The target is a bacterial ribonucleoside-diphosphate reductase, possibly just one domain of it, and the site is a largely helical surface bound in the models by a 118-residue nanobody. All structures and binding effects described here are model predictions, and experiments might show something different.

Target sequence: MHAIIYTKPNCPKCRLTDARLSMPHTTRLATDDDYTRFRAKGYQSMPVVQVYRGGTVVDEWSDLQVDSINRWNHA

Starting nanobody: QVQLVQSGGGLVQAGGSLRLSCAASVRLSIIEFMGWYRQAPGKQRELVADIMSDGVTAYADSGKGRFTISRDNAKNTVYLQMNRLKPEDTAVYYCHARLRWNKDINAWGQGTQVTVSS

Predicted starting complex, target first:
Amino acid sequence: MHAIIYTKPNCPKCRLTDARLSMPHTTRLATDDDYTRFRAKGYQSMPVVQVYRGGTVVDEWSDLQVDSINRWNHA
Amino acid sequence: QVQLVQSGGGLVQAGGSLRLSCAASVRLSIIEFMGWYRQAPGKQRELVADIMSDGVTAYADSGKGRFTISRDNAKNTVYLQMNRLKPEDTAVYYCHARLRWNKDINAWGQGTQVTVSS
Repeated sequence: MHAIIYTKPNCPKCRLTDARLSMPHTTRLATDDDYTRFRAKGYQSMPVVQVYRGGTVVDEWSDLQVDSINRWNHA
Repeated sequence: QVQLVQSGGGLVQAGGSLRLSCAASVRLSIIEFMGWYRQAPGKQRELVADIMSDGVTAYADSGKGRFTISRDNAKNTVYLQMNRLKPEDTAVYYCHARLRWNKDINAWGQGTQVTVSS
């Protein structure tokens, strides 16, 4: 499993999420298309994190979510 | 190299309060994140609370409304105030820090036992 952390410039919550998530992950600066998709899902705060299993999103969240970080660090 | 020295903790009855301290060997201004993990017997270590260099805080739901993280820059110390403690809060608490300019440097404190009796 692998997570993608979508970030924005000057994002302390993004840096904390990246620092504390220990499962395999990468960060990507969100594009305008990414923002459009995330707003359509009702996400209004960065970061947005998507966890993939074999190309399928199996979990996702927006903003800084300590419980989500702990869940995947334990998985 | 960063050293973190913890103090506080101990035995307390349910409903009681404790304050944990974590003193850093460097100025807090060069630390990006400083905060607390805990590990109960037979369980994996989990993040409890963090404070960022800009003062933004984050908490696990298990401690929201009961735990408060704060810092004193003059003393290079971060505090975790734990109120209305429950037996489920029993664990070894570890402070941790990562530097602003070198994300490969993570420092851990020695651990502080917190025991909450019913």

The site comprises target Pro12, Lys13, Arg15, Leu16, Ala19 and Arg20, a second helical stretch with Val66, Asp67, Ile69, Asn70, Asn73 and His74, and the loop residue Leu64. Mutations are always in the nanobody, which is numbered sequentially rather than by an antibody scheme. Each variant is built on, and compared with, the current lead, initially the starting nanobody.

E32Y/H96E/R98W replaces CDR1 Glu32, which forms a salt bridge with target Arg15, and CDR3 His96 and Arg98, which respectively hydrogen-bond to target Arg20 and rest against target Ala19. The variant ranks far worse. No reliable binding mode emerges. Losing an ion pair while adding bulky rings may be responsible, but the mutations cannot be judged separately.

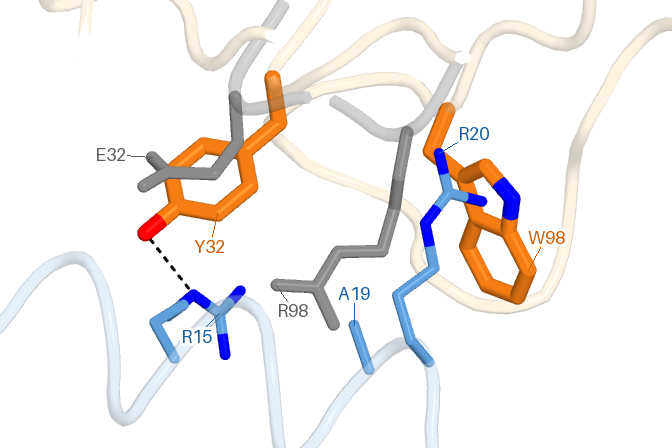
E32Y and R98W near target Arg15, Ala19 and Arg20, with old side chains in gray, new ones in orange and target residues in blue. Only one of the repeated predictions is pictured each time, with dashes for its possible hydrogen bonds; the text goes by what most predictions agree on, which may be fewer bonds.

A58K lengthens a small CDR2 residue lying against target Leu64. Predicted affinity is lower. The lysine keeps that contact and pairs with target Asp63, but it also approaches target Lys13, and repulsion there probably outweighs the new salt bridge.

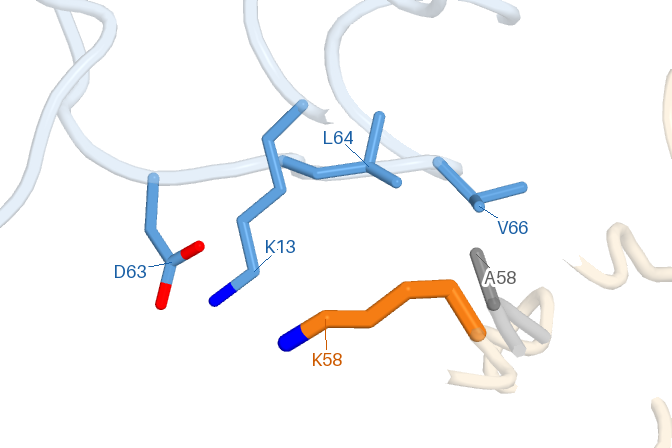
A58K with target Lys13, Asp63, Leu64 and Val66.

M52D/R98W alters CDR2 Met52, which touches target Pro12 and Leu16, along with Arg98 beside target Ala19. This variant is inferior by the score. Asp52 gains a salt bridge to target Arg15, yet both it and binder Asp54 are now out of contact with target Pro12, and Trp98 only grazes target Ala19. The ion pair apparently does not repay the lost packing.

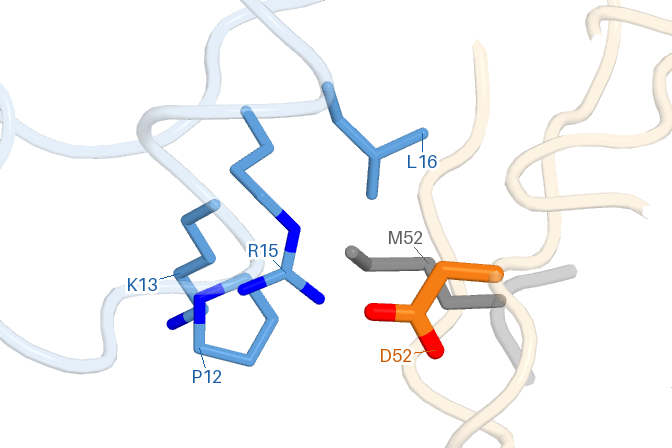
M52D with target Pro12, Lys13, Arg15 and Leu16.

N106Y changes a CDR3 residue that has no persistent contact with the target. The ranking is essentially unchanged. The tyrosine finds no partner either, and although CDR2 contacts rearrange around target Pro12 and Arg15, the starting nanobody remains the current lead.

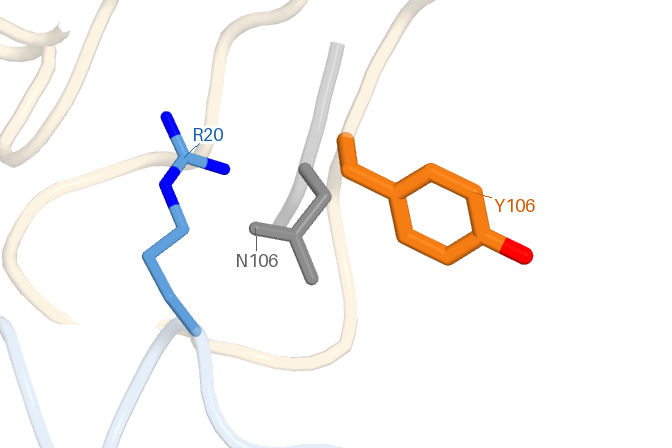
N106Y with target Arg20.

E32D/H96E shortens the acid paired with target Arg15 and replaces the histidine hydrogen-bonded to target Arg20. Predicted affinity is higher, and the variant becomes the current lead. Glu96 forms a salt bridge with target Arg20, while Asp32 makes no lasting contact. Binder Arg98 gains a hydrogen bond to the backbone of target Ala19, and binder Trp101 settles against target Arg15. The new charge pairing is a plausible cause, though it is not isolated. Since E32Y/H96E/R98W also contained Glu96, its poor showing more likely involved the aromatic substitutions.

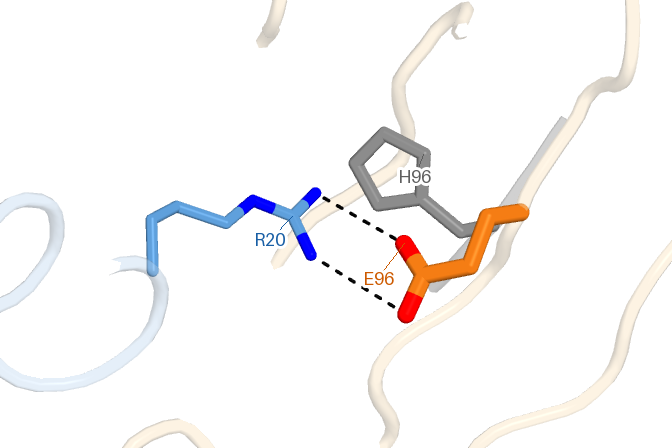
H96E with target Arg20.

D50M removes a CDR2 acid that touches target Leu16 and forms a salt bridge with target Arg20. It ranks worse. Methionine retains only the leucine contact, and the contacts just gained by binder Arg98 and Trp101 disappear, although Asp32 now pairs with target Arg15. In this background, a flexible nonpolar chain seems a poor exchange for the ion pair.

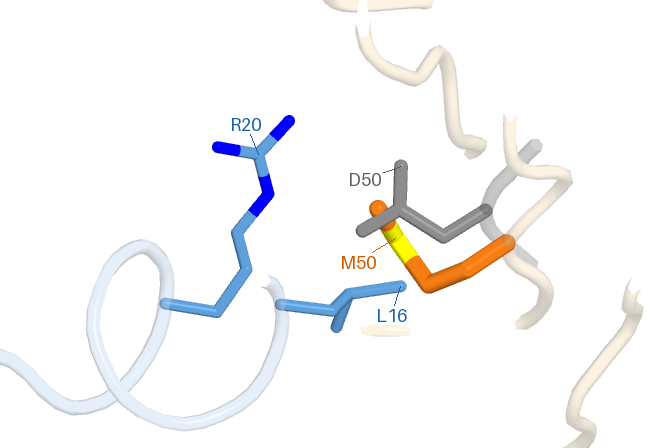
D50M with target Leu16 and Arg20.

M34E puts an acid in place of a CDR1 methionine that only brushes target Arg20. Predicted affinity is about the same, and the mutation is not kept. The glutamate is just as peripheral and forms no salt bridge, presumably because it is not positioned to meet the arginine.

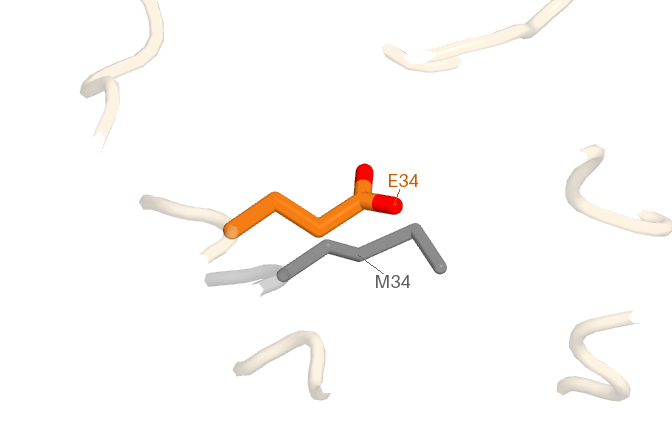
M34E, with no target residue near enough to be drawn.

M52L/R98V changes the methionine against target Pro12 and Leu16 and the arginine that packs and hydrogen-bonds at target Ala19. The variant is far inferior by the score. Its placement on the target is uncertain. Valine cannot supply the arginine's reach or side-chain hydrogen bond, but the leucine may also contribute.

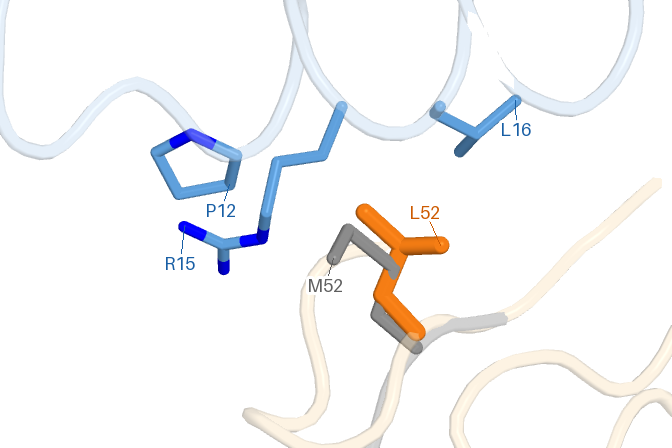
M52L near target Pro12, Arg15 and Leu16, with the variant superimposed on the earlier design's pose.

W101G removes the CDR3 indole lying against target Arg15. The variant ranks better and is adopted as the current lead. Glycine makes no steady contact. Binder Asp32 pairs with target Arg15 and Phe33 moves against target Arg20, while Arg98 leaves target Ala19. The same shifts accompanied the neutral M34E, so they do not explain the gain; greater freedom in the loop is one possibility.

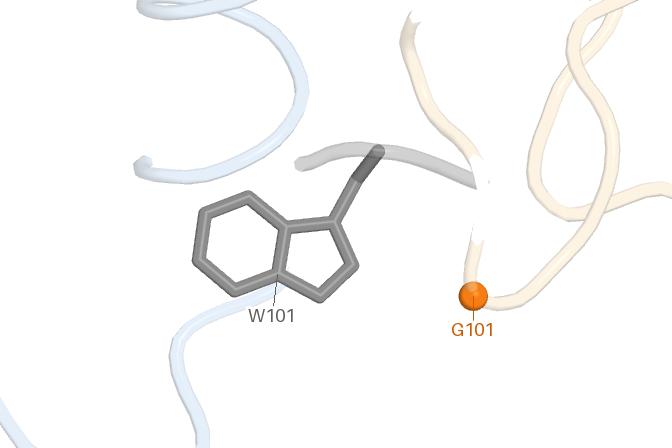
W101G, with the previous binder superimposed on the new pose and no target residue near enough to be drawn.

I30D/N106D introduces acids at CDR1 and CDR3 positions, neither of which holds a stable contact with the target. Predicted affinity is lower. Neither aspartate finds a partner, and binder Lys103 loses touch with target Asp18. These small changes offer no clear explanation.

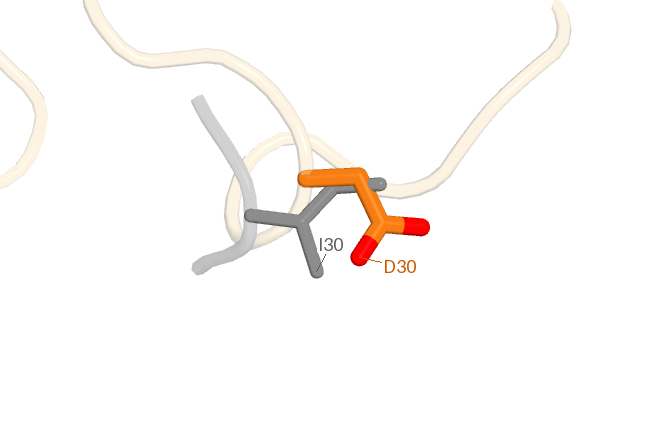
I30D, with no target residue within drawing range.

F33Y/D50V adds a hydroxyl to the CDR1 ring covering target Leu16, Ala19 and Arg20, and removes the Asp50 salt bridge to that arginine. It ranks far worse. The nanobody shifts on the target. Tyr33 keeps the ring's contacts and hydrogen-bonds to target Arg20, while Val50 touches only target Leu16. The new hydrogen bond may not compensate for the lost ion pair and the displacement, though either mutation could be at fault.

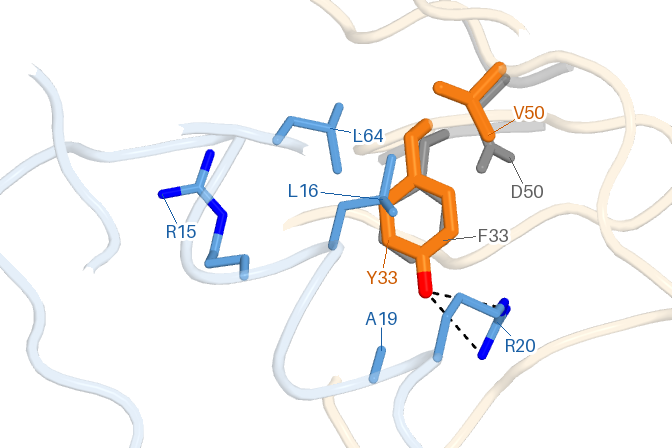
F33Y and D50V with target Arg15, Leu16, Ala19, Arg20 and Leu64.

D50Y/M52T/R100L replaces Asp50, which contacts target Leu16 and Arg20, Met52, which contacts target Pro12 and Leu16, and CDR3 Arg100, which has no regular partner. The variant is superior by the score and takes over as the current lead. Tyr50 lies on target Leu16, Thr52 retains target Pro12, and Leu100 skims target Arg15. In the binder framework, Tyr37 and Leu47 release target Arg20, and Leu47 gains packing with target Ile69 and Asn70. The Asp50 salt bridge is therefore dispensable in this combination. A broad ring beside a smaller neighbor may fit the leucine well, and removing Arg100 may ease repulsion from the basic helix, but no single mutation can be credited.

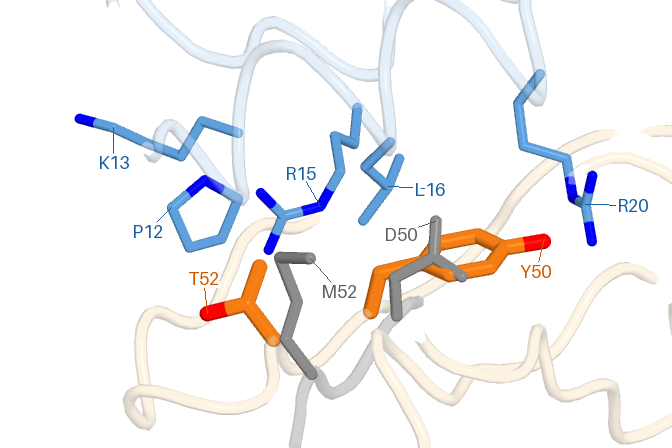
D50Y and M52T with target Pro12, Lys13, Arg15, Leu16 and Arg20.

Y50R/A97V changes the tyrosine on target Leu16 and a CDR3 alanine at the fringe of target Arg20. Predicted affinity is much lower. The model yields no dependable pose. An arginine between target Lys13 and Arg20 would probably be repelled, although the larger valine might also disturb the nanobody.

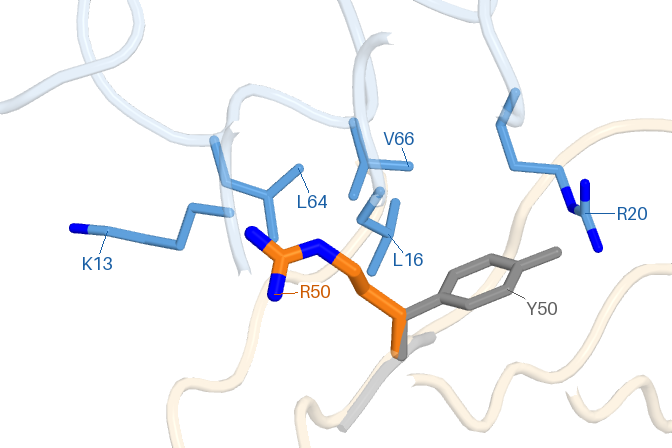
Y50R near target Lys13, Leu16, Arg20, Leu64 and Val66, with the variant overlaid on the earlier design's pose.

D54S/Y59T/E96L alters CDR2 Asp54, against target Pro12, CDR2 Tyr59, in marginal contact with target Val66, and Glu96, paired with target Arg20. The variant ranks far worse. No well-defined complex is predicted. Loss of the Glu96 salt bridge is the leading suspect, but two other mutations accompany it.

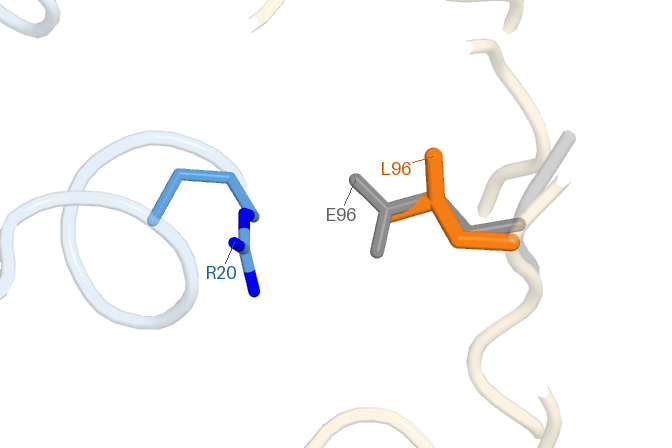
E96L with target Arg20.

F33I exchanges the ring spanning target Leu16, Ala19 and Arg20 for a branched aliphatic chain. It is far inferior by the score. Isoleucine still touches the leucine and arginine but misses the alanine. Target Arg20 also loses its packing with binder Glu96 and a hydrogen bond from binder Asn106, despite gaining contact with Leu47 and Tyr50. The flat ring probably both covers the helix and helps position the arginine.

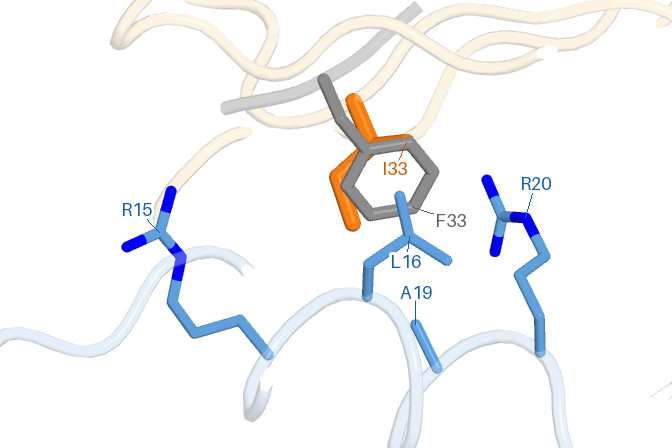
F33I with target Arg15, Leu16, Ala19 and Arg20.

D32N/D54Q/L100M changes the aspartate paired with target Arg15, the aspartate against target Pro12, and the leucine at the edge of target Arg15. Predicted affinity is far lower. The nanobody cannot be placed with confidence. Neutralizing two acids facing a basic helix is a reasonable explanation, though their separate roles are unresolved.

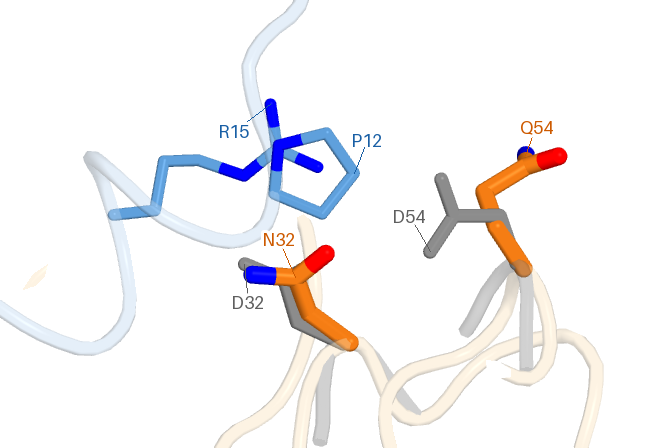
D32N and D54Q near target Pro12 and Arg15, with the variant superimposed on the earlier design's pose.

The best design overall carries E32D/D50Y/M52T/H96E/R100L/W101G. It ranks far better than the starting nanobody, and its interface is predicted with confidence.

Final nanobody: QVQLVQSGGGLVQAGGSLRLSCAASVRLSIIDFMGWYRQAPGKQRELVAYITSDGVTAYADSGKGRFTISRDNAKNTVYLQMNRLKPEDTAVYYCEARLLGNKDINAWGQGTQVTVSS

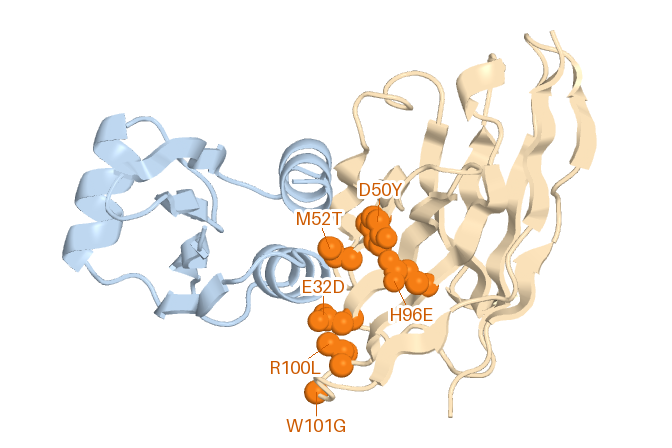
The whole final complex, with the target in pale blue, the nanobody in pale orange and side chains that differ from the start as orange spheres.

For this target, the predictions favor well-placed acids around a nonpolar center. Binder Asp32 pairs with target Arg15, and Glu96 with target Arg20, supported by a hydrogen bond from Asn106. Phenylalanine at binder position 33 spans target Leu16, Ala19 and Arg20, and has the clearest support from a single mutation. Tyr50 covers target Leu16 in combination with a compact Thr52, which joins Asp54 against target Pro12. A small residue suits binder position 58 beside target Leu64, and glycine is preferred to tryptophan at 101. Framework Gln44, Arg45, Leu47 and Asp61 hold the second helical stretch, from target Asp67 to His74, though they were never varied.

The predictions disfavor added positive charge near target Lys13 and Arg20, isoleucine in place of the ring at binder position 33, and methionine alone at 50. Variants that strip the acids from binder positions 32, 54 or 96, or replace Arg98, also rank worse, although always with other mutations present. Acids that reach no partner bring no predicted benefit, and a new salt bridge appears to be a poor trade when it comes with repulsion or lost packing.